Nanobody designs against a Rhodococcus DUF3263 protein

A glutamate on the face of a helix marks this site, flanked by aromatic side chains and further acids. The target is a DUF3263 domain-containing protein from an unclassified Rhodococcus, and the binder is a nanobody. All structures and binding changes here are a computational model's predictions, not observations.

Target sequence: MNDQEQRMIEYASQWMSYGGGDDEILAEFGLTPEQFYRRLLHLVSTPRVGGPNAKARGQLGRFSSKKVAAYATLRTAPIRR

Starting nanobody, numbered sequentially: QVQLQESGGGLVQAGGSLRLSCAASGSNVRIVRMGWYRQAPGKEREQVAGIINDIYPYYADSVKGRFTISRDNDTVYLQMNSLKPEDTAVYYCAASGLSRRVRRDEYDYWGQGTQVTVSS

The two are predicted to dock like this:
């Protein structure tokens, strides 16, 4: 697992209990929050050398999936004028 | 502010096991990261393992497969199996609160250390 992948997992692990730390994701990773959580979800979907254990993958996966769904809903929400 | 108390060190034969514990107390600060460092005489202090919340454990390559870090609330544990003489060191508990930056090597609070000695 490379350094940026480890940084993403550590960041999410740190902020998950606070709702995610989403406001800083662009500055820290150069990704939108939706891009970050889609990549994180993929990253934790399988075991990796040096990566999170099965319990951690389950928690991060569920959290990331919820975030992806929420941002996808916001992106497609009707514009009100 | 936060005080860390290690326990569980001692003398053990090579191939044996020890379990270290570290309890954090006195806190208005939510502890987000906890970890273990070690320092042998004449060597630099090195990180052994860390854990973020109770979610993401990580290890130095030298201890992977032999050591397991775990956490229950503000108490962190290090299960050390298949111990070797080169694991002999003073083991330090470390902890920190939430950080906006992702930094494994910045800990705000440190314990006094517990000696682990592995004889051949």
């Amino acid at each position: 697992m490379n350094d940026q992948e480890q940084r993403m997992i550590e960041y999410a692990s740190q902020w998950m209990s606070y709702g995610g730390g989403d406001d800083e994701i662009l500055a820290e990773f150069g990704l939108t929050p939706e891009q970050f959580y889609r990549r994180l979800l993929h990253l934790v979907s399988t075991p990796r050398v040096g990566g999170p254990n099965a319990k951690a993958r389950g928690q991060l996966g569920r959290f990331s999936s919820k975030k992806v769904a929420a941002y996808a809903t916001l992106r497609t929400a009707p514009i009100r004028r | 502010q936060v005080q860390l108390q290690e326990s569980g060190g001692g003398l053990v034969q090579a191939g044996g096991s020890l379990r270290l514990s570290c309890a954090a107390s006195g806190s208005n600060v939510r502890i987000v990261r906890m970890g273990w460092y070690r320092q042998a005489p004449g060597k630099e202090r090195e990180q052994v393992a860390g854990i973020i919340n109770d979610i993401y454990p990580y290890y130095a390559d030298s201890v992977k497969g032999r050591f397991t870090i775990s956490r229950d609330n503000d108490t962190v544990y290090l299960q050390m199996n298949s111990l070797k003489p080169e694991d002999t060191a003073v083991y330090y508990c470390a902890a920190s609160g939430l950080s906006r930056r992702v930094r494994r090597d910045e800990y705000d609070y440190w314990g006094q250390g517990t000696q682990v000695t592995v004889s051949s």

That glutamate is the target's Glu10. At the start, the binder's CDR2 and CDR3 loops meet around it, while CDR1 lies against the target's Gln14 and Tyr18. Replacements are always in the binder, and each design is built on the running best.

The first design changes Ile52 to Val and Tyr56 to Phe, both in CDR2. Ile52 lies against the target's Glu10, Ser13 and Gln14, and Tyr56 against Ile9, Glu10 and Pro52. Predicted verdict on the pair: loss. The model cannot place the binder reliably. A methyl and a hydroxyl disappear together, so neither can be blamed from this design alone.

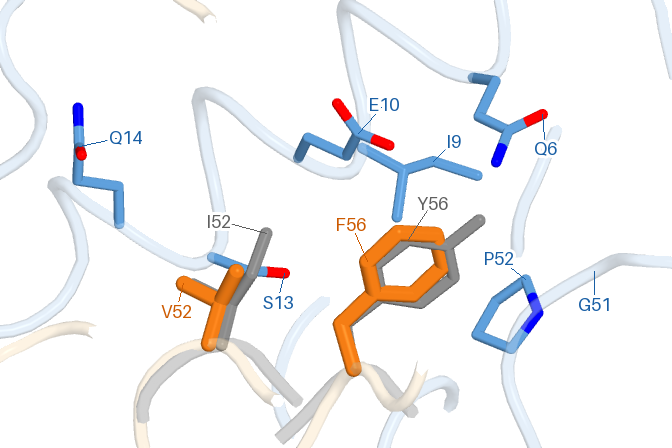
Tyr56 to Phe and Ile52 to Val near target Ile9, Glu10, Ser13 and Gln14, with old side chains gray, new ones orange and target residues blue. The close-ups each come from a single predicted structure, whose polar contacts are dashed; the text goes by what most predictions agree on, which may be fewer bonds.

Next come Arg30 to Lys, Tyr56 to Val, Leu98 to Phe and Arg101 to Lys. Arg30 in CDR1 rests on the target's Tyr18, and Tyr56 on Ile9, Glu10 and Pro52. In CDR3, Leu98 sits among Gln14, Trp15 and Tyr18, and Arg101 grazes Glu28. For this variant, the interface is predicted to bind worse. No dependable pose emerges. Charge is conserved, so the reshaped side chains at 56 and 98 are the likelier causes.

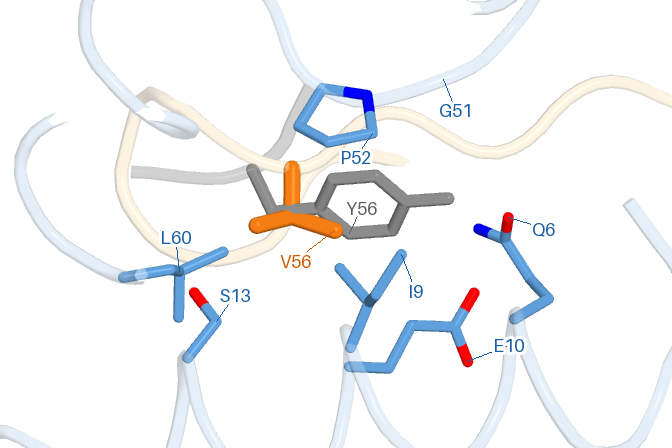
Tyr56 to Val near target Ile9, Glu10 and Pro52.

Arg30 to Leu is paired with Arg100 to Ser. Arg30 touches the target's Tyr18, and Arg100 in CDR3 forms a salt bridge with Glu24. For binding to the target, the pair is predicted to be detrimental. The docking becomes uncertain, perhaps because positive charge is withdrawn from an acidic surface.

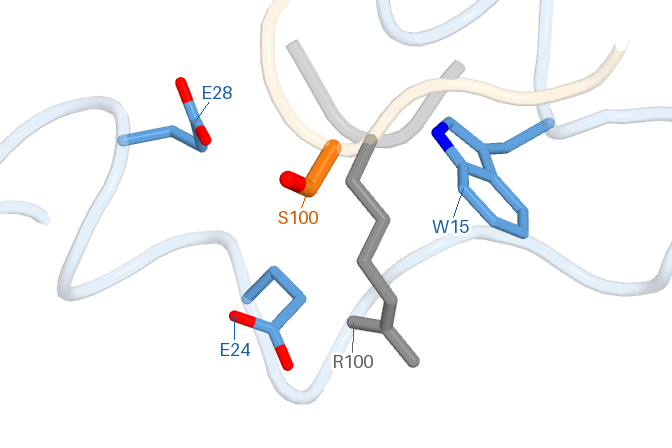
Arg100 to Ser near target Trp15, Glu24 and Glu28.

Tyr56 to Phe now stands alone, altering the ring that covers the target's Ile9, Glu10 and Pro52. This binder is predicted to underperform the running best. Its position is again unresolved. Only the hydroxyl is missing, which suggests that it matters, although the starting contacts show no hydrogen bond to explain why.

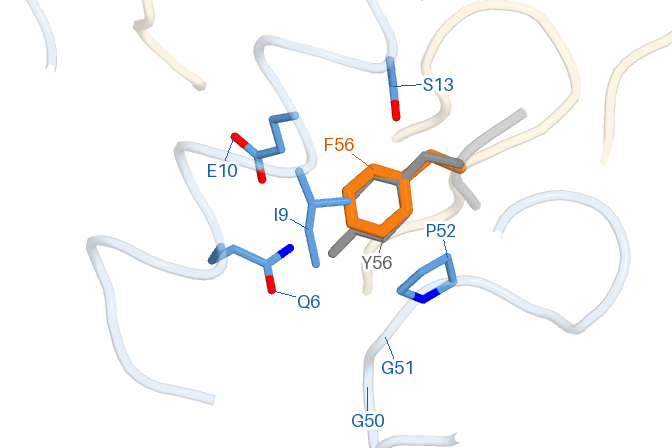
Tyr56 to Phe near target Ile9, Glu10, Gly50 and Pro52.

The next design combines Arg30 to Tyr, at the contact with the target's Tyr18, and Arg104 to Gly. Arg104 in CDR3 hydrogen-bonds to the target's Gln6 and forms a salt bridge with Glu10. Computed verdict: loss. The model finds no convincing arrangement. Glycine can replace neither interaction and may loosen the loop, but position 30 could also contribute.

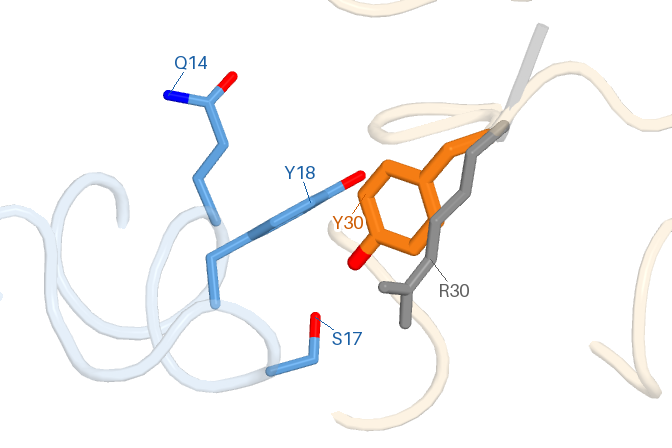
Arg30 to Tyr, laid onto the earlier design's pose, near target Gln14, Ser17 and Tyr18.

Arg30 to Asn, Asn53 to Tyr, Tyr56 to Asp and Ser99 to Pro arrive together. Arg30 and Tyr56 hold their starting contacts, Asn53 in CDR2 hydrogen-bonds to the backbone of the target's Ser13, and Ser99 in CDR3 makes a backbone hydrogen bond to Gln14. The variant's interface is expected to bind worse. No trustworthy complex results. Aspartate could repel the target's Glu10, and proline has no backbone NH to donate, though neither effect is isolated.

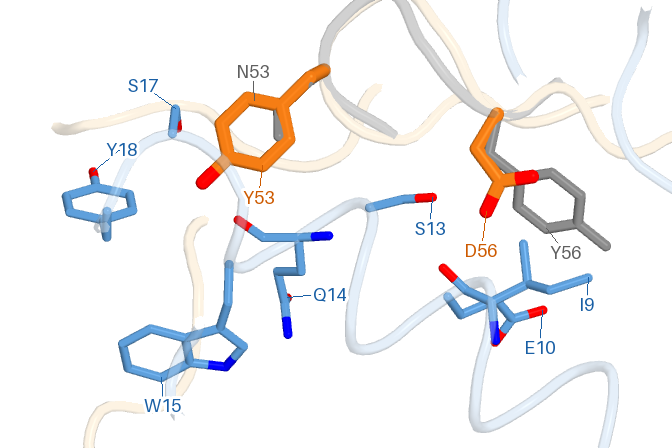
Tyr56 to Asp and Asn53 to Tyr, laid onto the earlier design's pose, near target Ile9, Glu10 and Ser13.

Arg33 to Gln accompanies Leu98 to Ser. Arg33 in CDR1 only brushes the target's Gln14, while Leu98 nestles against Gln14, Trp15 and Tyr18. For binding, the model rates these replacements detrimental. The pose is left in doubt. A small polar serine probably covers the aromatic rings poorly, and another positive charge is gone too.

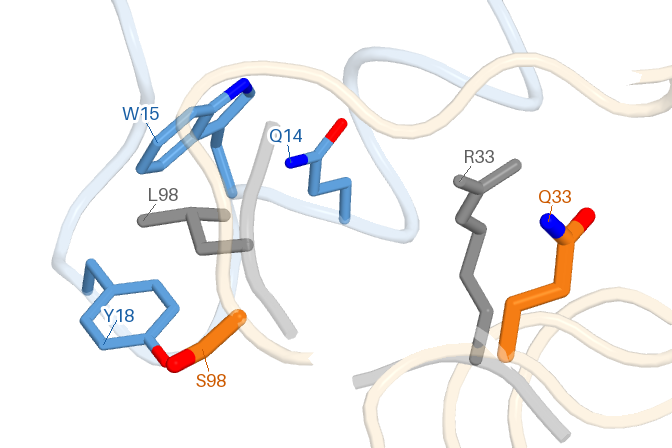
Leu98 to Ser and Arg33 to Gln near target Gln14, Trp15 and Tyr18.

Another design takes Val32 to Leu, Arg33 to Tyr, Leu98 to Ile and Ser99 to Thr. All the old residues border the target's Gln14, and Leu98 also reaches Trp15 and Tyr18. This binder is expected to underperform the running best, which is still the starting design. It has no settled placement. Added bulk and branching may crowd the target's Gln14.

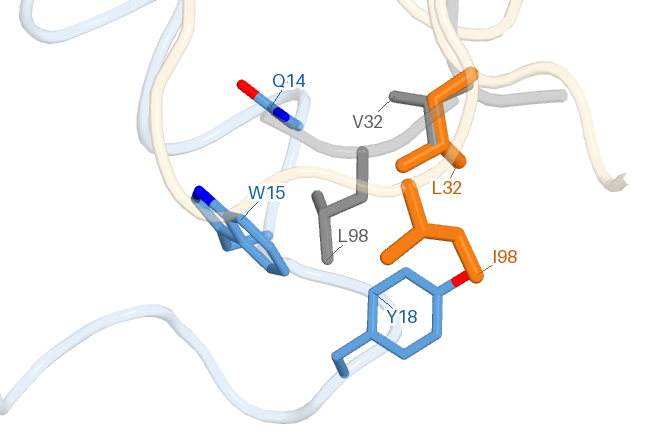
Leu98 to Ile and Val32 to Leu near target Gln14, Trp15 and Tyr18.

Val102 to Pro changes a CDR3 residue that leans on the target's Glu10 and Tyr11. Predicted verdict: neutral. Proline keeps Tyr11 and trades Glu10 for Gln14, while the binder's Arg100 loses its salt bridge to Glu24. The position seems to tolerate another compact nonpolar residue, but the replacement is not kept.

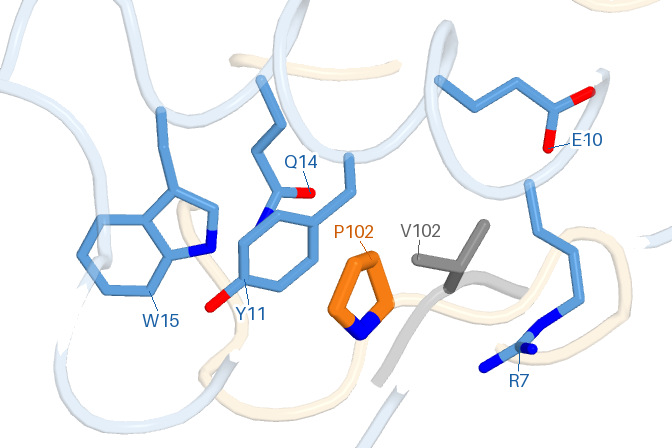
Val102 to Pro near target Glu10, Tyr11 and Gln14.

Pro57 to Ala comes with Val102 to Leu. Pro57 in CDR2 hardly touches the target, and Val102 meets its Glu10 and Tyr11. For this variant, the interface is predicted to bind better. Leucine keeps those partners and extends to the target's Arg7. Ala57 makes no lasting contact, and the binder's Arg104 stops packing against Glu10. Leucine's longer reach is a plausible reason, though removing the proline may also help. Both replacements enter the running best.

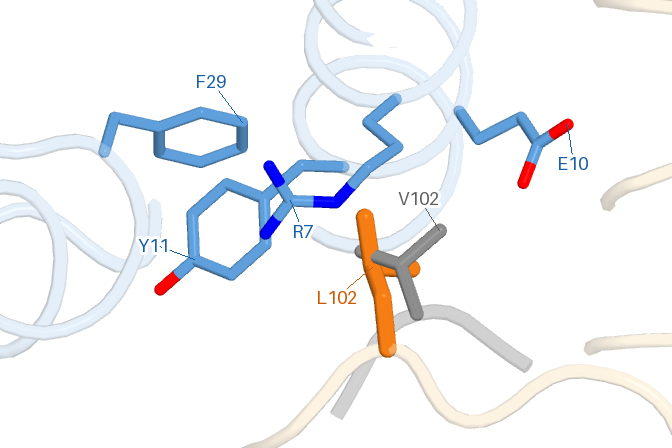
Val102 to Leu near target Arg7, Glu10 and Tyr11.

Tyr58 to Arg alters a CDR2 residue that skims the target's Gln6 and Glu10. For binding to the target, the replacement is predicted to be strongly beneficial. Arg58 forms a salt bridge with Glu10, and the binder's Arg101 gains one with Glu28. Better pairing with the target's acids probably explains the large gain, and this becomes the running best.

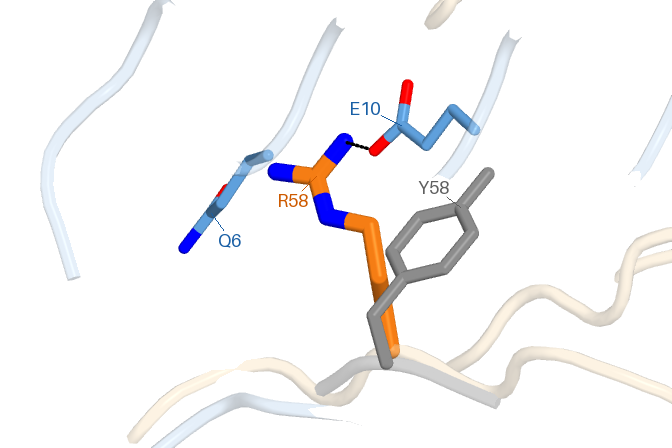
Tyr58 to Arg near target Gln6 and Glu10.

The next replacements are Asn53 to Leu, Tyr56 to Phe, Leu98 to Ile and Ser99 to Tyr. Asn53 and Ser99 hydrogen-bond to the target's Ser13 and Gln14, and Leu98 occupies its aromatic patch. Tyr56 by now also touches the target's Gly51 and hydrogen-bonds to the backbone of Gly50. This binder is predicted to fall far short of the running best. Phe56 and Ile98 keep their packing, but Leu53 and Tyr99 make only glancing contact, and the hydrogen bonds from 53, 56 and 99 vanish. The binder's Ile55 also leaves the target's Ala56 and Leu60, while Arg33 settles on Gln14. Packing apparently cannot make up for those combined losses.

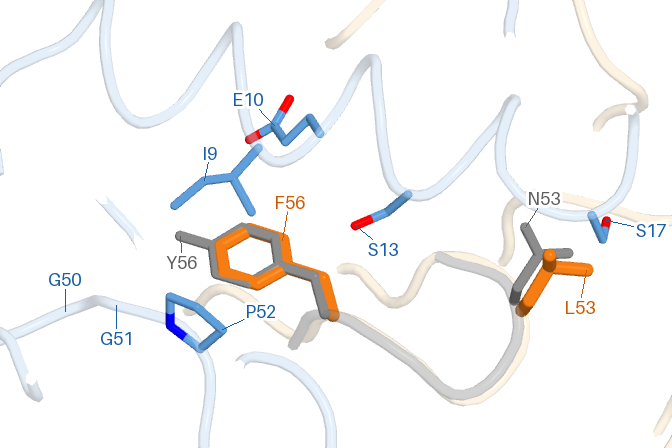
Tyr56 to Phe and Asn53 to Leu near target Ile9, Ser13, Gly50 and Pro52.

Arg30 to Lys is tried by itself, at the contact with the target's Tyr18. Computed verdict: neutral. Lysine rests on the same ring, suggesting that either long, positive side chain serves. The running best keeps arginine.

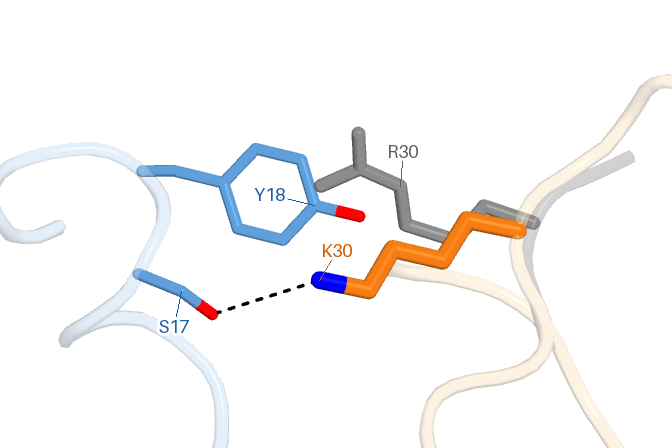
Arg30 to Lys near target Ser17 and Tyr18.

Arg58 to Trp is combined with Leu98 to Lys. Arg58 pairs with the target's Glu10, and Leu98 contacts Gln14, Trp15 and Tyr18. The variant's interface is predicted to bind far worse. Trp58 finds no stable partner, and Lys98 loses Tyr18. Elsewhere, the binder's Leu102 shifts from Arg7 toward Gln14, and Arg101 and Arg104 lose salt bridges to Glu28 and Asp3. Leaving acids unpaired while putting a charge on the aromatic patch may account for the drop.

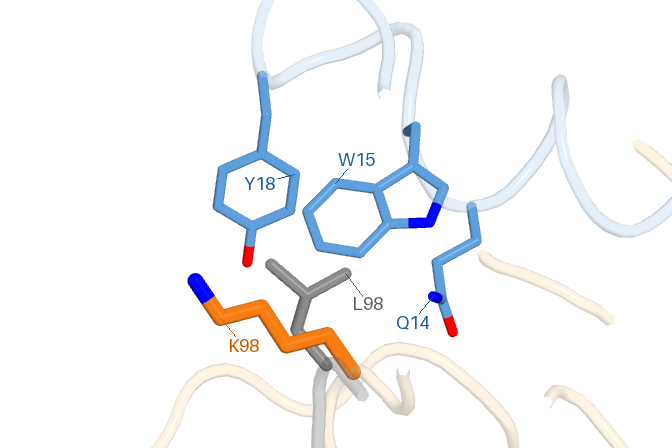
Leu98 to Lys near target Gln14, Trp15 and Tyr18.

Another design joins Ile52 to Val, Asn53 to Ser, Arg58 to Tyr and Gly97 to Pro. Ile52 covers the target's Glu10, Ser13 and Gln14, Asn53 bonds to Ser13, and Arg58 pairs with Glu10. Gly97 in CDR3 has no regular partner. For binding, the set is predicted to be beneficial. Val52 retains the packing, Ser53 just grazes Ser13, and Tyr58 and Pro97 make no steady contact. The binder's Arg33 now forms a salt bridge with Glu10, and Arg104 packs against it again. Arg33 seems to take over from Arg58, and proline may stiffen CDR3, but no single replacement can be credited. All four are carried forward.

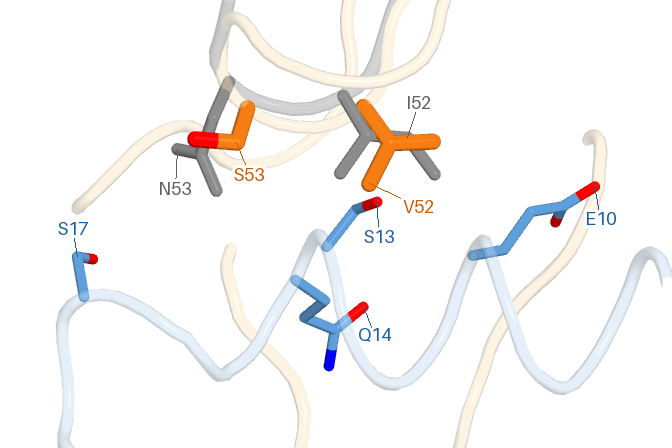
Ile52 to Val and Asn53 to Ser near target Glu10, Ser13 and Gln14.

Next are Arg33 to Ser, Ile55 to Arg, Leu98 to Ile and Leu102 to Ile. Arg33 pairs with the target's Glu10, and Ile55 in CDR2 lies against Ser13, Met16, Ala56 and Leu60. Leu98 sits on the aromatic patch, while Leu102 touches Arg7, Glu10 and Tyr11 and makes a backbone hydrogen bond to Glu28. This binder is predicted to underperform the running best by a wide margin. The model cannot dock it with confidence. Likely causes are the lost partner for Glu10 and a charge pushed into a largely nonpolar spot.

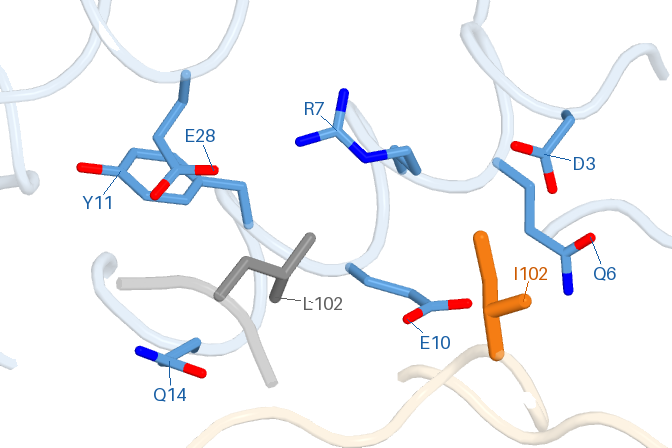
Leu102 to Ile, laid onto the earlier design's pose, near target Arg7, Glu10, Tyr11 and Glu28.

The best design overall therefore differs from the start by Ile52 to Val, Asn53 to Ser, Pro57 to Ala, Gly97 to Pro and Val102 to Leu. It is predicted to bind far better, with a confidently modelled interface.

Final nanobody: QVQLQESGGGLVQAGGSLRLSCAASGSNVRIVRMGWYRQAPGKEREQVAGIVSDIYAYYADSVKGRFTISRDNDTVYLQMNSLKPEDTAVYYCAASPLSRRLRRDEYDYWGQGTQVTVSS

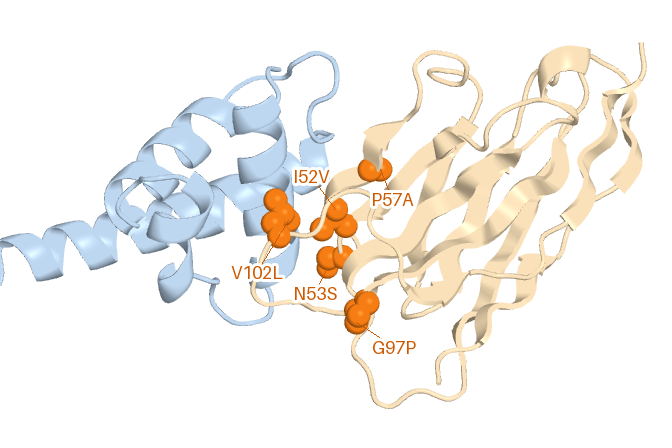
The final complex, with the target pale blue, the binder pale orange and side chains that differ from the start as orange spheres.

The predictions favor a binder that meets this target's acids with arginines. Glu10 is central and pairs with the binder's Arg104 and Arg33, or with Arg58 in place of Arg33. Arg104 also reaches Asp3, despite the like charge of the target's Arg7 nearby, while Arg100 and Arg101 meet Glu24 and Glu28.

Between these charges, the model favors aliphatic side chains on the binder: Val32 on the target's Gln14, valine or isoleucine at 52 over the helix, Ile55 against Met16 and Leu60, Leu98 against Trp15 and Tyr18, and Leu102 against Arg7 and Tyr11. Position 56 prefers tyrosine, whose hydroxyl can reach the target's Gly50 backbone. Ser99 supplies a backbone hydrogen bond to Gln14, and position 30 accepts arginine or lysine. The changes to avoid are losing the Tyr56 hydroxyl and, on the weaker evidence of combined replacements, stripping positive partners from the acids, putting charge at 55 or 98, and crowding the target's Gln14.